Q: The target is regulatory protein zeste from Macrosiphum euphorbiae, with the sequence: MSCEKRKKSQSVTNDQKTAMVDFLNNHSDLLKGKHSATFTKHIAAKQWQELTDLLNSIPGPIKYWKAWRRVRTNKLKFILKRIFMIDEIGNDDI

The starting minibinder is: SEALIDRFLSVVRSAENAGGLTKAQLRESNRLLRRLGITKRQGRQVYRKVVRASNAAEAAGNDEIPPEEFALETLREQLRAVVAAQ

Co-folded model of the target and the binder:
Amino acid sequence: MSCEKRKKSQSVTNDQKTAMVDFLNNHSDLLKGKHSATFTKHIAAKQWQELTDLLNSIPGPIKYWKAWRRVRTNKLKFILKRIFMIDEIGNDDI
Amino acid sequence: SEALIDRFLSVVRSAENAGGLTKAQLRESNRLLRRLGITKRQGRQVYRKVVRASNAAEAAGNDEIPPEEFALETLREQLRAVVAAQ
């Protein structure tokens, strides 16, 4: 029971990724991440919890709301990597 | 230069909202970096600083600012610093 237990248990499924994109596209204030007089940090946290409940209802890994938010933040880091770190060699520049 | 930085951040936000970066967005972001005078070496340094700051804030458990907004504000600050050093 020592080495490979549950290391490859689950990755975020395509159905979960699609649901996250769809939810965020329908909640533009949450998508922007910017707080205002009518879209506060408290409201944003509640919407992240709603999204979390949706994602956890779809077959795939189960995560708490901060872990689902981290999935999105990791997407941002990946976008920045493509912009800044791609093609210093230049051979297949887009 | 502040307008160019704002446009660059807008491209990044649009790519995040669309779930990915298109070729057109990649070309536009690179064009904006060239207009800002930011070299590829400087851009790599900007990226590393933003990721380091975002990871450190995540490890500290700071929820005062959404993690995405913190990363984008750090990006803005780093771009300003590179431009100002020119």
């Amino acid at each position: 029971m020592s080495c490979e237990k549950r290391k490859k248990s689950q990755s975020v499924t395509n159905d979960q990724k699609t649901a996250m994109v769809d939810f965020l596209n329908n909640h533009s204030d949450l998508l922007k991440g910017k707080h205002s007089a009518t879209f506060t940090k408290h409201i944003a946290a509640k919407q992240w919890q709603e999204l979390t409940d949706l994602l956890n209802s779809i077959p795939g890994p189960i995560k708490y709301w901060k872990a689902w938010r981290r999935v999105r933040t990791n997407k941002l880091k990946f976008i920045l990597k493509r912009i800044f770190m791609i093609d210093e060699i230049g051979n297949d520049d887009i | 230069s502040e307008a160019l930085i704002d446009r660059f951040l807008s491209v990044v936000r649009s790519a995040e909202n669309a779930g990915g970066l298109t070729k057109a967005q990649l070309r536009e972001s690179n064009r904006l970096l060239r207009r800002l005078g930011i070299t590829k070496r400087q851009g790599r340094q900007v990226y590393r600083k933003v990721v380091r700051a975002s990871n450190a804030a995540e490890a500290a458990g700071n929820d005062e600012i959404p993690p995405e907004e913190f990363a984008l504000e750090t990006l803005r600050e780093q771009l300003r610093a590179v431009v100002a050093a020119q």

A: Every structure here, and every gain, loss or tie, is a computed estimate rather than a measurement.

Q: What does E68→D do, in the binder's fourth helix?

A: It ranks higher and becomes the running best. E68 only rests against target R72, whereas D68 forms a salt bridge with it and a hydrogen bond to target T73. The shorter side chain seems to put the same negative charge where both partners can use it.

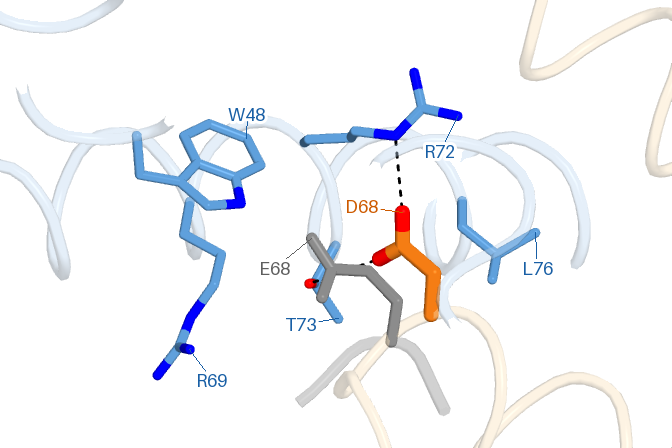
E68→D near target R69, R72 and T73, with the old side chain gray, the new one orange and target residues blue. The close-ups each come from a single predicted structure, whose polar contacts are dashed; the text follows the consensus of the predictions, so the two can differ.

Q: How about Y47→V + N55→Y, both in the third helix?

A: The pair ranks lower and is dropped. Y47 spreads across target L80, K81, F84 and M85, while the smaller valine reaches only L80 and F84. Tyrosine at 55 gives up the asparagine's hydrogen bond to target K77 and finds no stable partner. Either loss could be responsible.

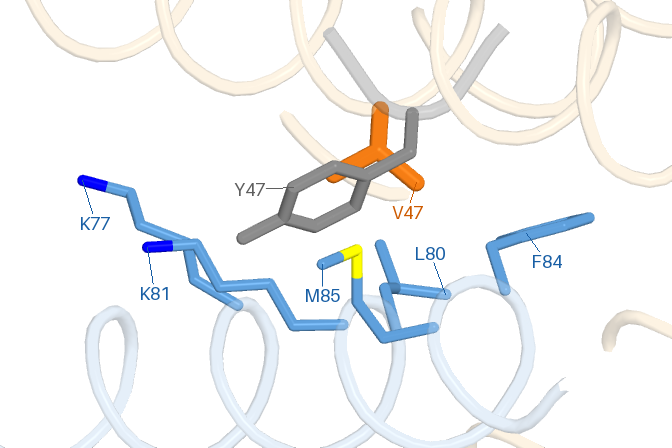
Y47→V with target K77, L80, K81, F84 and M85.

Q: And D63→L, in the loop before the fourth helix?

A: That design is less likely to bind, by the model, so D63 stays. The aspartate pairs with target R69, while leucine makes no lasting contact. Removing an acid beside this basic patch probably explains the decline.

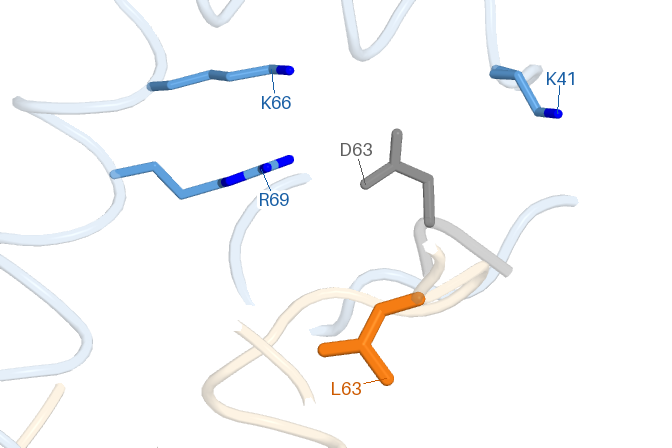
D63→L with target K41, K66 and R69.

Q: What comes of I65→Q, in the same loop?

A: The ranking is about the same, and the edit is not kept. Isoleucine has no regular partner on the target, and glutamine only grazes its H35, so little changes at the interface.

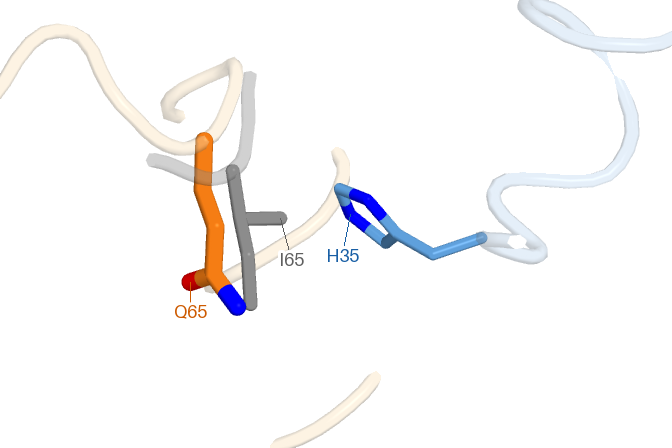
I65→Q near target H35, with the old binder overlaid on the new pose.

Q: What about S54→V, in the third helix?

A: It ranks about level, leaving the running best unchanged. Serine brushes target T73 and K77, and valine sits more fully against K77. Meanwhile binder L75 loses contact with target L80, which may cancel any benefit.

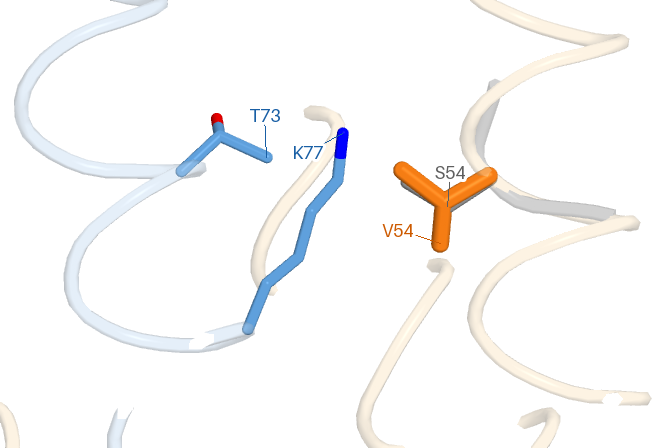
S54→V with target T73 and K77.

Q: What happens with P66→E, at the end of the loop?

A: The design is far more likely to bind, by the model, and becomes the running best. Proline touches only target G33. Glutamate lies against G33 and H35 and hydrogen-bonds to the target's H35 and W48. Its longer reach and carboxylate plausibly suit these ring side chains, which can donate hydrogen bonds. Other contacts shift too: binder S54 gains a hydrogen bond to target K77, while binder N17 loses one to target R72.

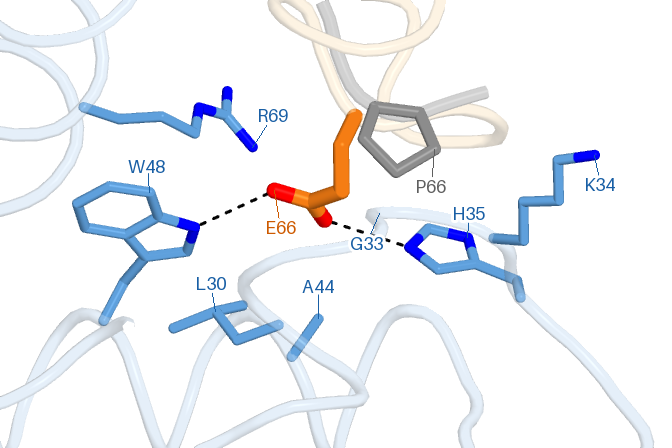
P66→E with target G33, H35, W48 and their neighbors.

Q: How does E64→D fare, in that loop?

A: It makes no real difference to the ranking, and E64 stays. Both acids form a salt bridge with target K41 and a backbone hydrogen bond to target H35. With those preserved, side-chain length seems unimportant here.

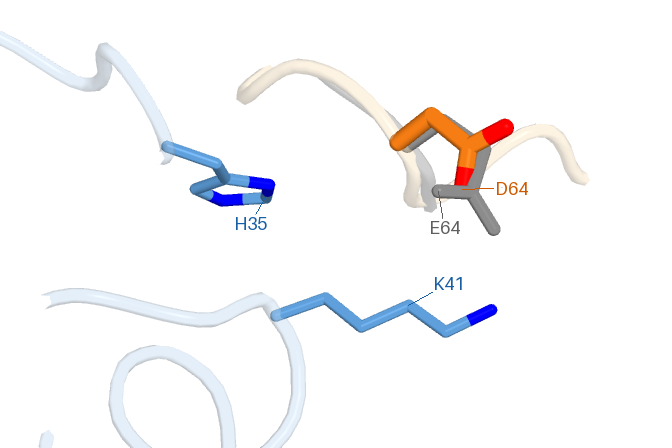
E64→D with target H35 and K41.

Q: What of L33→V + N55→L, in the second and third helices?

A: Together they rank far lower and are discarded. Valine at 33 still meets target F84, but leucine at 55 cannot make the asparagine's hydrogen bond to target K77. Hydrogen bonds from binder G19, S54 and E66 to target K75, K77 and H35, respectively, also disappear. N55 may matter, but this step cannot separate the two edits.

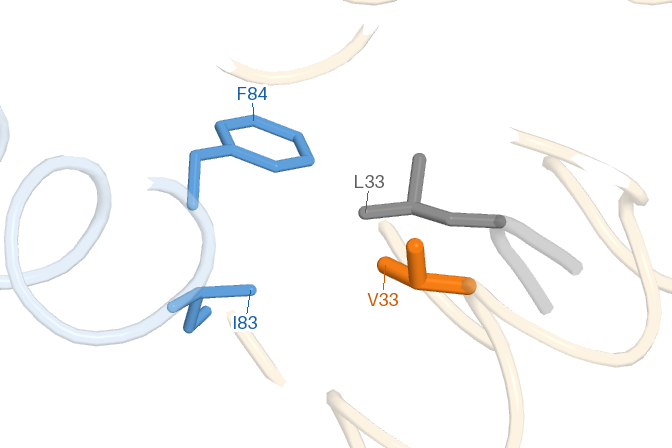
L33→V with target I83 and F84.

Q: And L9→I, in the first helix?

A: The result is roughly a tie, so L9 remains. Neither side chain engages the target consistently. Binder N17 regains its hydrogen bond to target R72 and binder S54 loses its own to target K77, with no clear net effect.

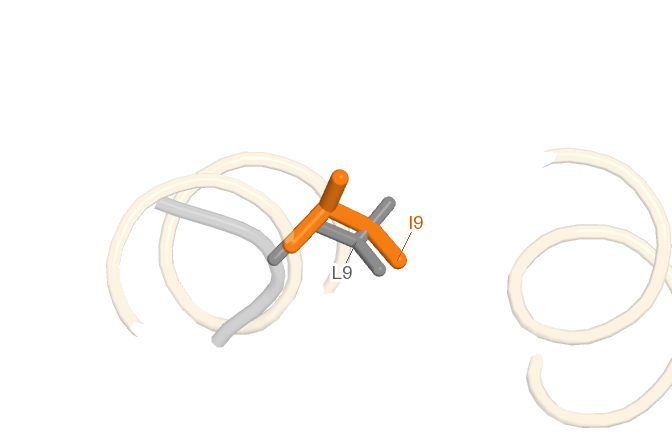
L9→I, with no target residue near enough to be drawn.

Q: What does L33→F + E66→F do, in the second helix and the loop?

A: It makes binding far less likely, by the model, and neither edit is kept. F33 reaches target I83 as well as F84. F66 leans on target W48 but lacks the glutamate's hydrogen bonds to W48 and H35, and binder E64 loses its backbone bond to H35. The missing polar contacts are a plausible cause, though the edit at 33 may contribute.

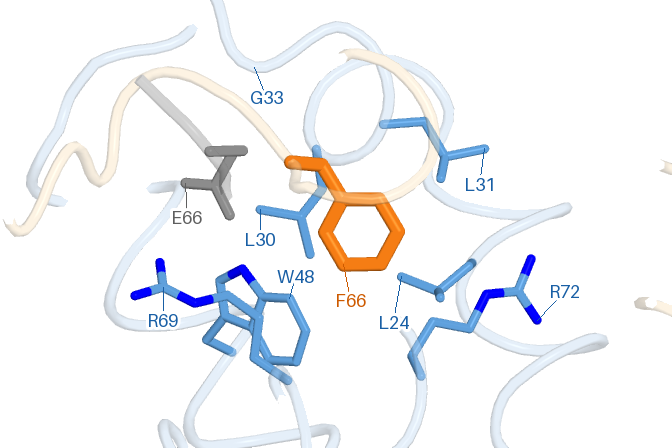
E66→F with target L30, L31, G33, W48 and nearby residues.

Q: How about K40→Y, in the third helix?

A: Its rank is essentially unchanged, and K40 stays. Lysine only skims target D87 in this comparison, while tyrosine settles against target I86. Binder D68 also adds contacts with target T73 and L76, yet none of this brings a clear gain.

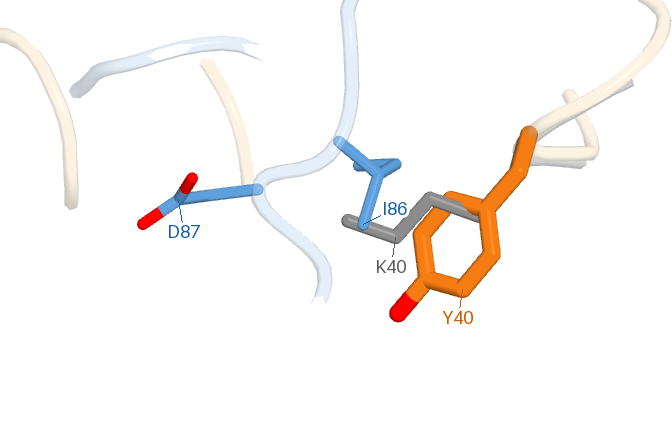
K40→Y with target I86 and D87.

Q: What happens with P67→G, at the start of the fourth helix?

A: It ranks far lower and is set aside. Proline rests on target R69, whereas glycine hardly reaches target T73. Binder E66 loses its packing against target H35, and binder E69 its salt bridge to target K34. Glycine's flexibility may loosen the junction between loop and helix.

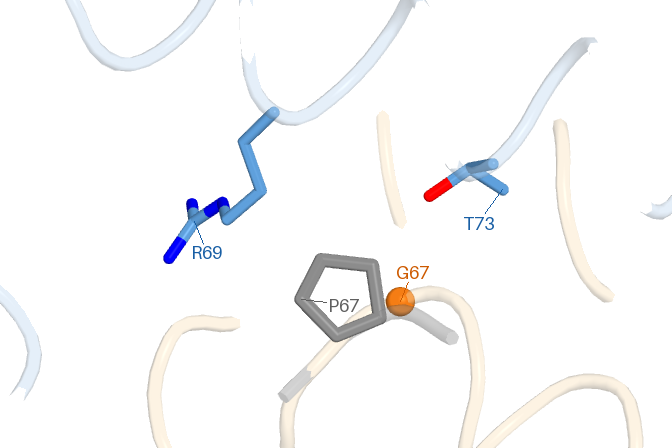
P67→G with target R69 and T73.

Q: And P67→L?

A: By the model, this is far less likely to bind, so proline stays. Leucine still contacts target R69, but binder E64 loses its backbone bond to target H35 and binder E66 slips off target G33. Touching R69 is apparently not enough, and proline's ring may be holding the neighboring backbone in shape.

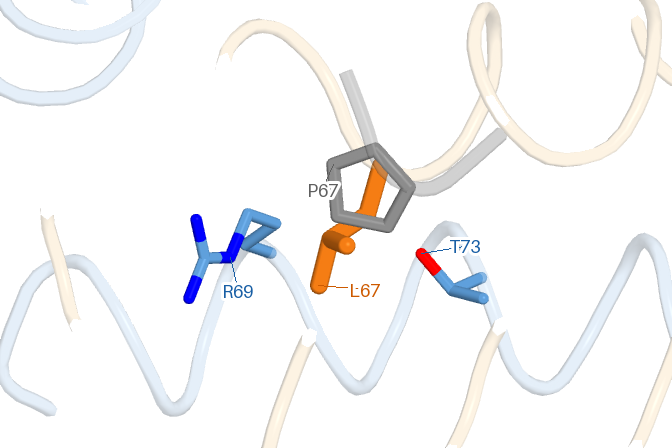
P67→L with target R69 and T73.

Q: What about E66→S, back in the loop?

A: The design ranks far lower, and E66 is retained. Serine stays against target G33 and forms a backbone-to-backbone hydrogen bond with it, but loses the bonds to target H35 and W48. Binder E69 also parts from target K34. Proline, phenylalanine and serine at 66 all lack the H35 and W48 bonds, which supports their importance.

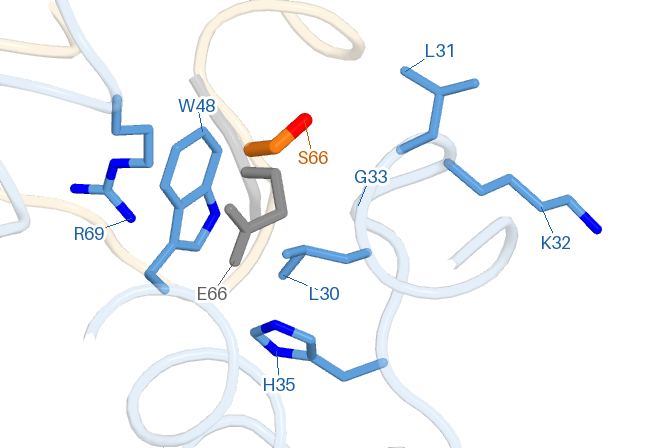
E66→S with target G33, H35, W48 and surrounding residues.

Q: How does P67→L + L79→K fare, both in the fourth helix?

A: It ranks far below the running best and is not carried forward. L67 now lies against target T73 and K77 instead of R69. Position 79 goes from a faint touch on target F84 to no dependable contact, and binder N55 and E64 lose hydrogen bonds to target K77 and H35. P67→L causes a large drop alone, so the lysine's effect is unclear.

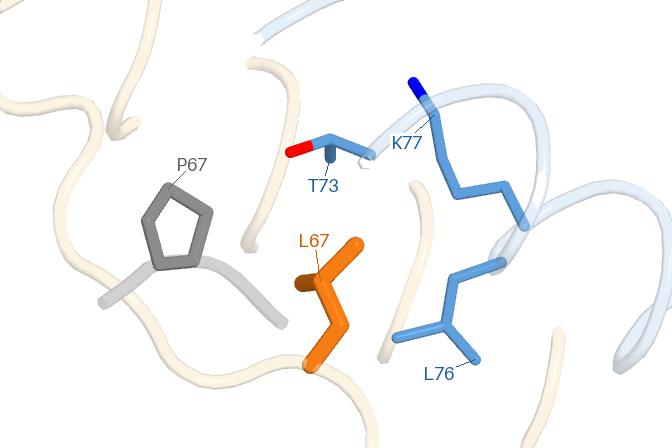
P67→L near target T73, L76 and K77, with the old binder overlaid on the new pose.

Q: What comes of P67→Q?

A: Binding is far less likely, by the model, and the edit is dropped. Glutamine keeps the contact with target R69, yet binder E64 loses its backbone bond to target H35 and binder E69 its salt bridge to target K34. A polar replacement seems to unsettle the neighbors much as a nonpolar one does.

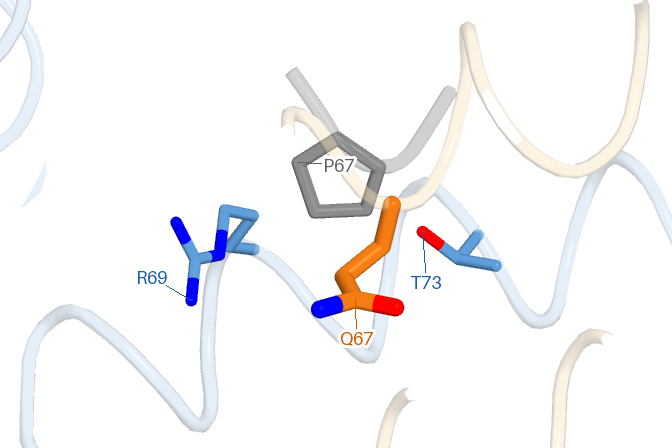
P67→Q with target R69 and T73.

Q: What does E16→D + I65→Q do, in the first helix and the loop?

A: The pair ranks higher, and both edits enter the running best. D16 keeps the salt bridge with target R72 and the contact with L76, while Q65, like isoleucine, only grazes target G33 and H35. These contacts do not explain the gain.

The loop may sit better, since binder D63 gains a backbone hydrogen bond to target H35, and binder E66 adds one to target G33 and reaches L30. However, salt bridges to target K41 and K66 are lost, as is binder S54's bond to target K77. I65→Q was neutral alone, but on an earlier design, so neither edit can take sole credit.

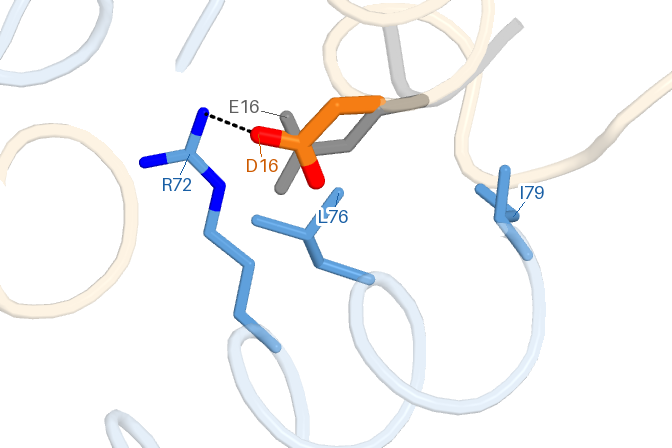
E16→D with target R72, L76 and I79.

Q: And P67→F, at the head of the fourth helix?

A: It ranks far lower, leaving proline in place. The bulky ring lies against target T73 and K77 rather than R69 and T73. Binder D63 loses its backbone bond to target H35, and binder N17 comes away from target N25 and L31. Small, polar and large replacements all fare poorly here, which points to proline's backbone geometry.

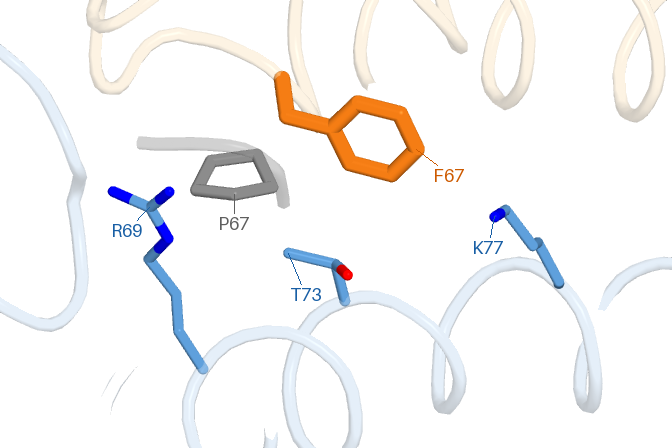
P67→F with target R69, T73 and K77.

Q: How about R34→G + E69→N, in the second and fourth helices?

A: The design ranks about the same and is not adopted. Binder position 34 makes no stable target contact either way. N69 still touches target G33 but gives up the salt bridge with K34, while binder R13 gains a hydrogen bond to the backbone of target K32. The bridge seems dispensable, at least in this combination.

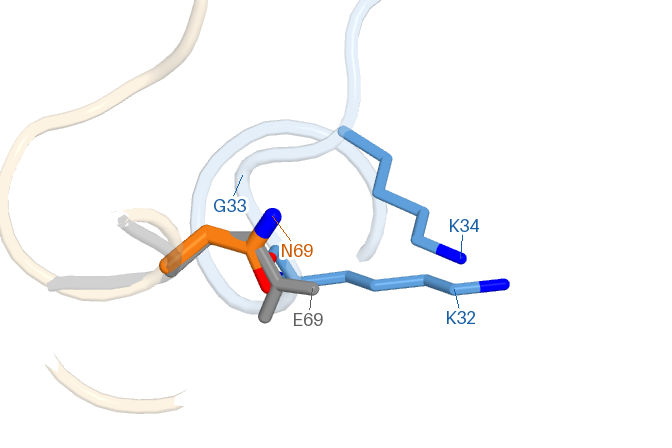
E69→N with target K32, G33 and K34.

Q: Which design is best overall?

A: The one carrying E68→D, P66→E and E16→D + I65→Q. It ranks far higher than the start, and its interface is predicted with confidence.

Its sequence is: SEALIDRFLSVVRSADNAGGLTKAQLRESNRLLRRLGITKRQGRQVYRKVVRASNAAEAAGNDEQEPDEFALETLREQLRAVVAAQ

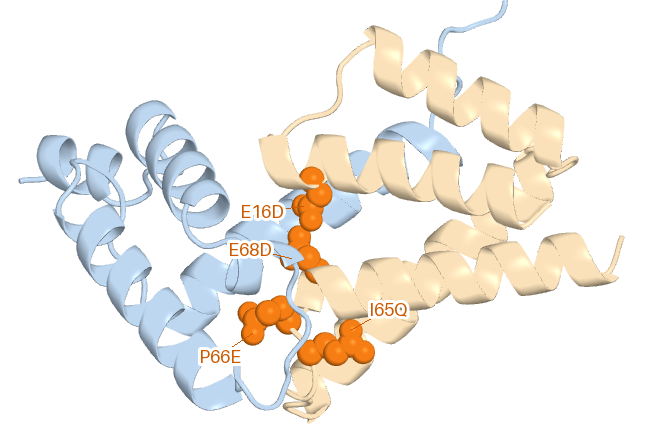
The final complex, with the target pale blue, the binder pale orange and side chains that differ from the start as orange spheres.

Q: What does this target want from a binder?

A: The predictions favor nonpolar cover for the target's I79, L80, I83, F84 and M85. Binder F8, V12, A15, L21, L26, L33, V46, Y47 and L75 supply it, though most of these go untested. Beside that patch, they favor acids facing the target's arginines: binder D16 and D68 at R72, and binder D63 at R69. The clearest preferences are glutamate at binder position 66, hydrogen-bonding to target H35 and W48, and proline at 67, which probably shapes the backbone beside it.

The predictions argue against replacing P67, putting serine at 66 or swapping D63 for a nonpolar residue. With less certainty, since the evidence comes from paired edits, they also discourage shrinking Y47, changing L33, placing an aromatic ring at 66 or losing N55's hydrogen bond to target K77. Extra packing at binder positions 40 and 54 brings no clear predicted benefit, so well-placed polar contacts and the backbone that presents them appear to matter more.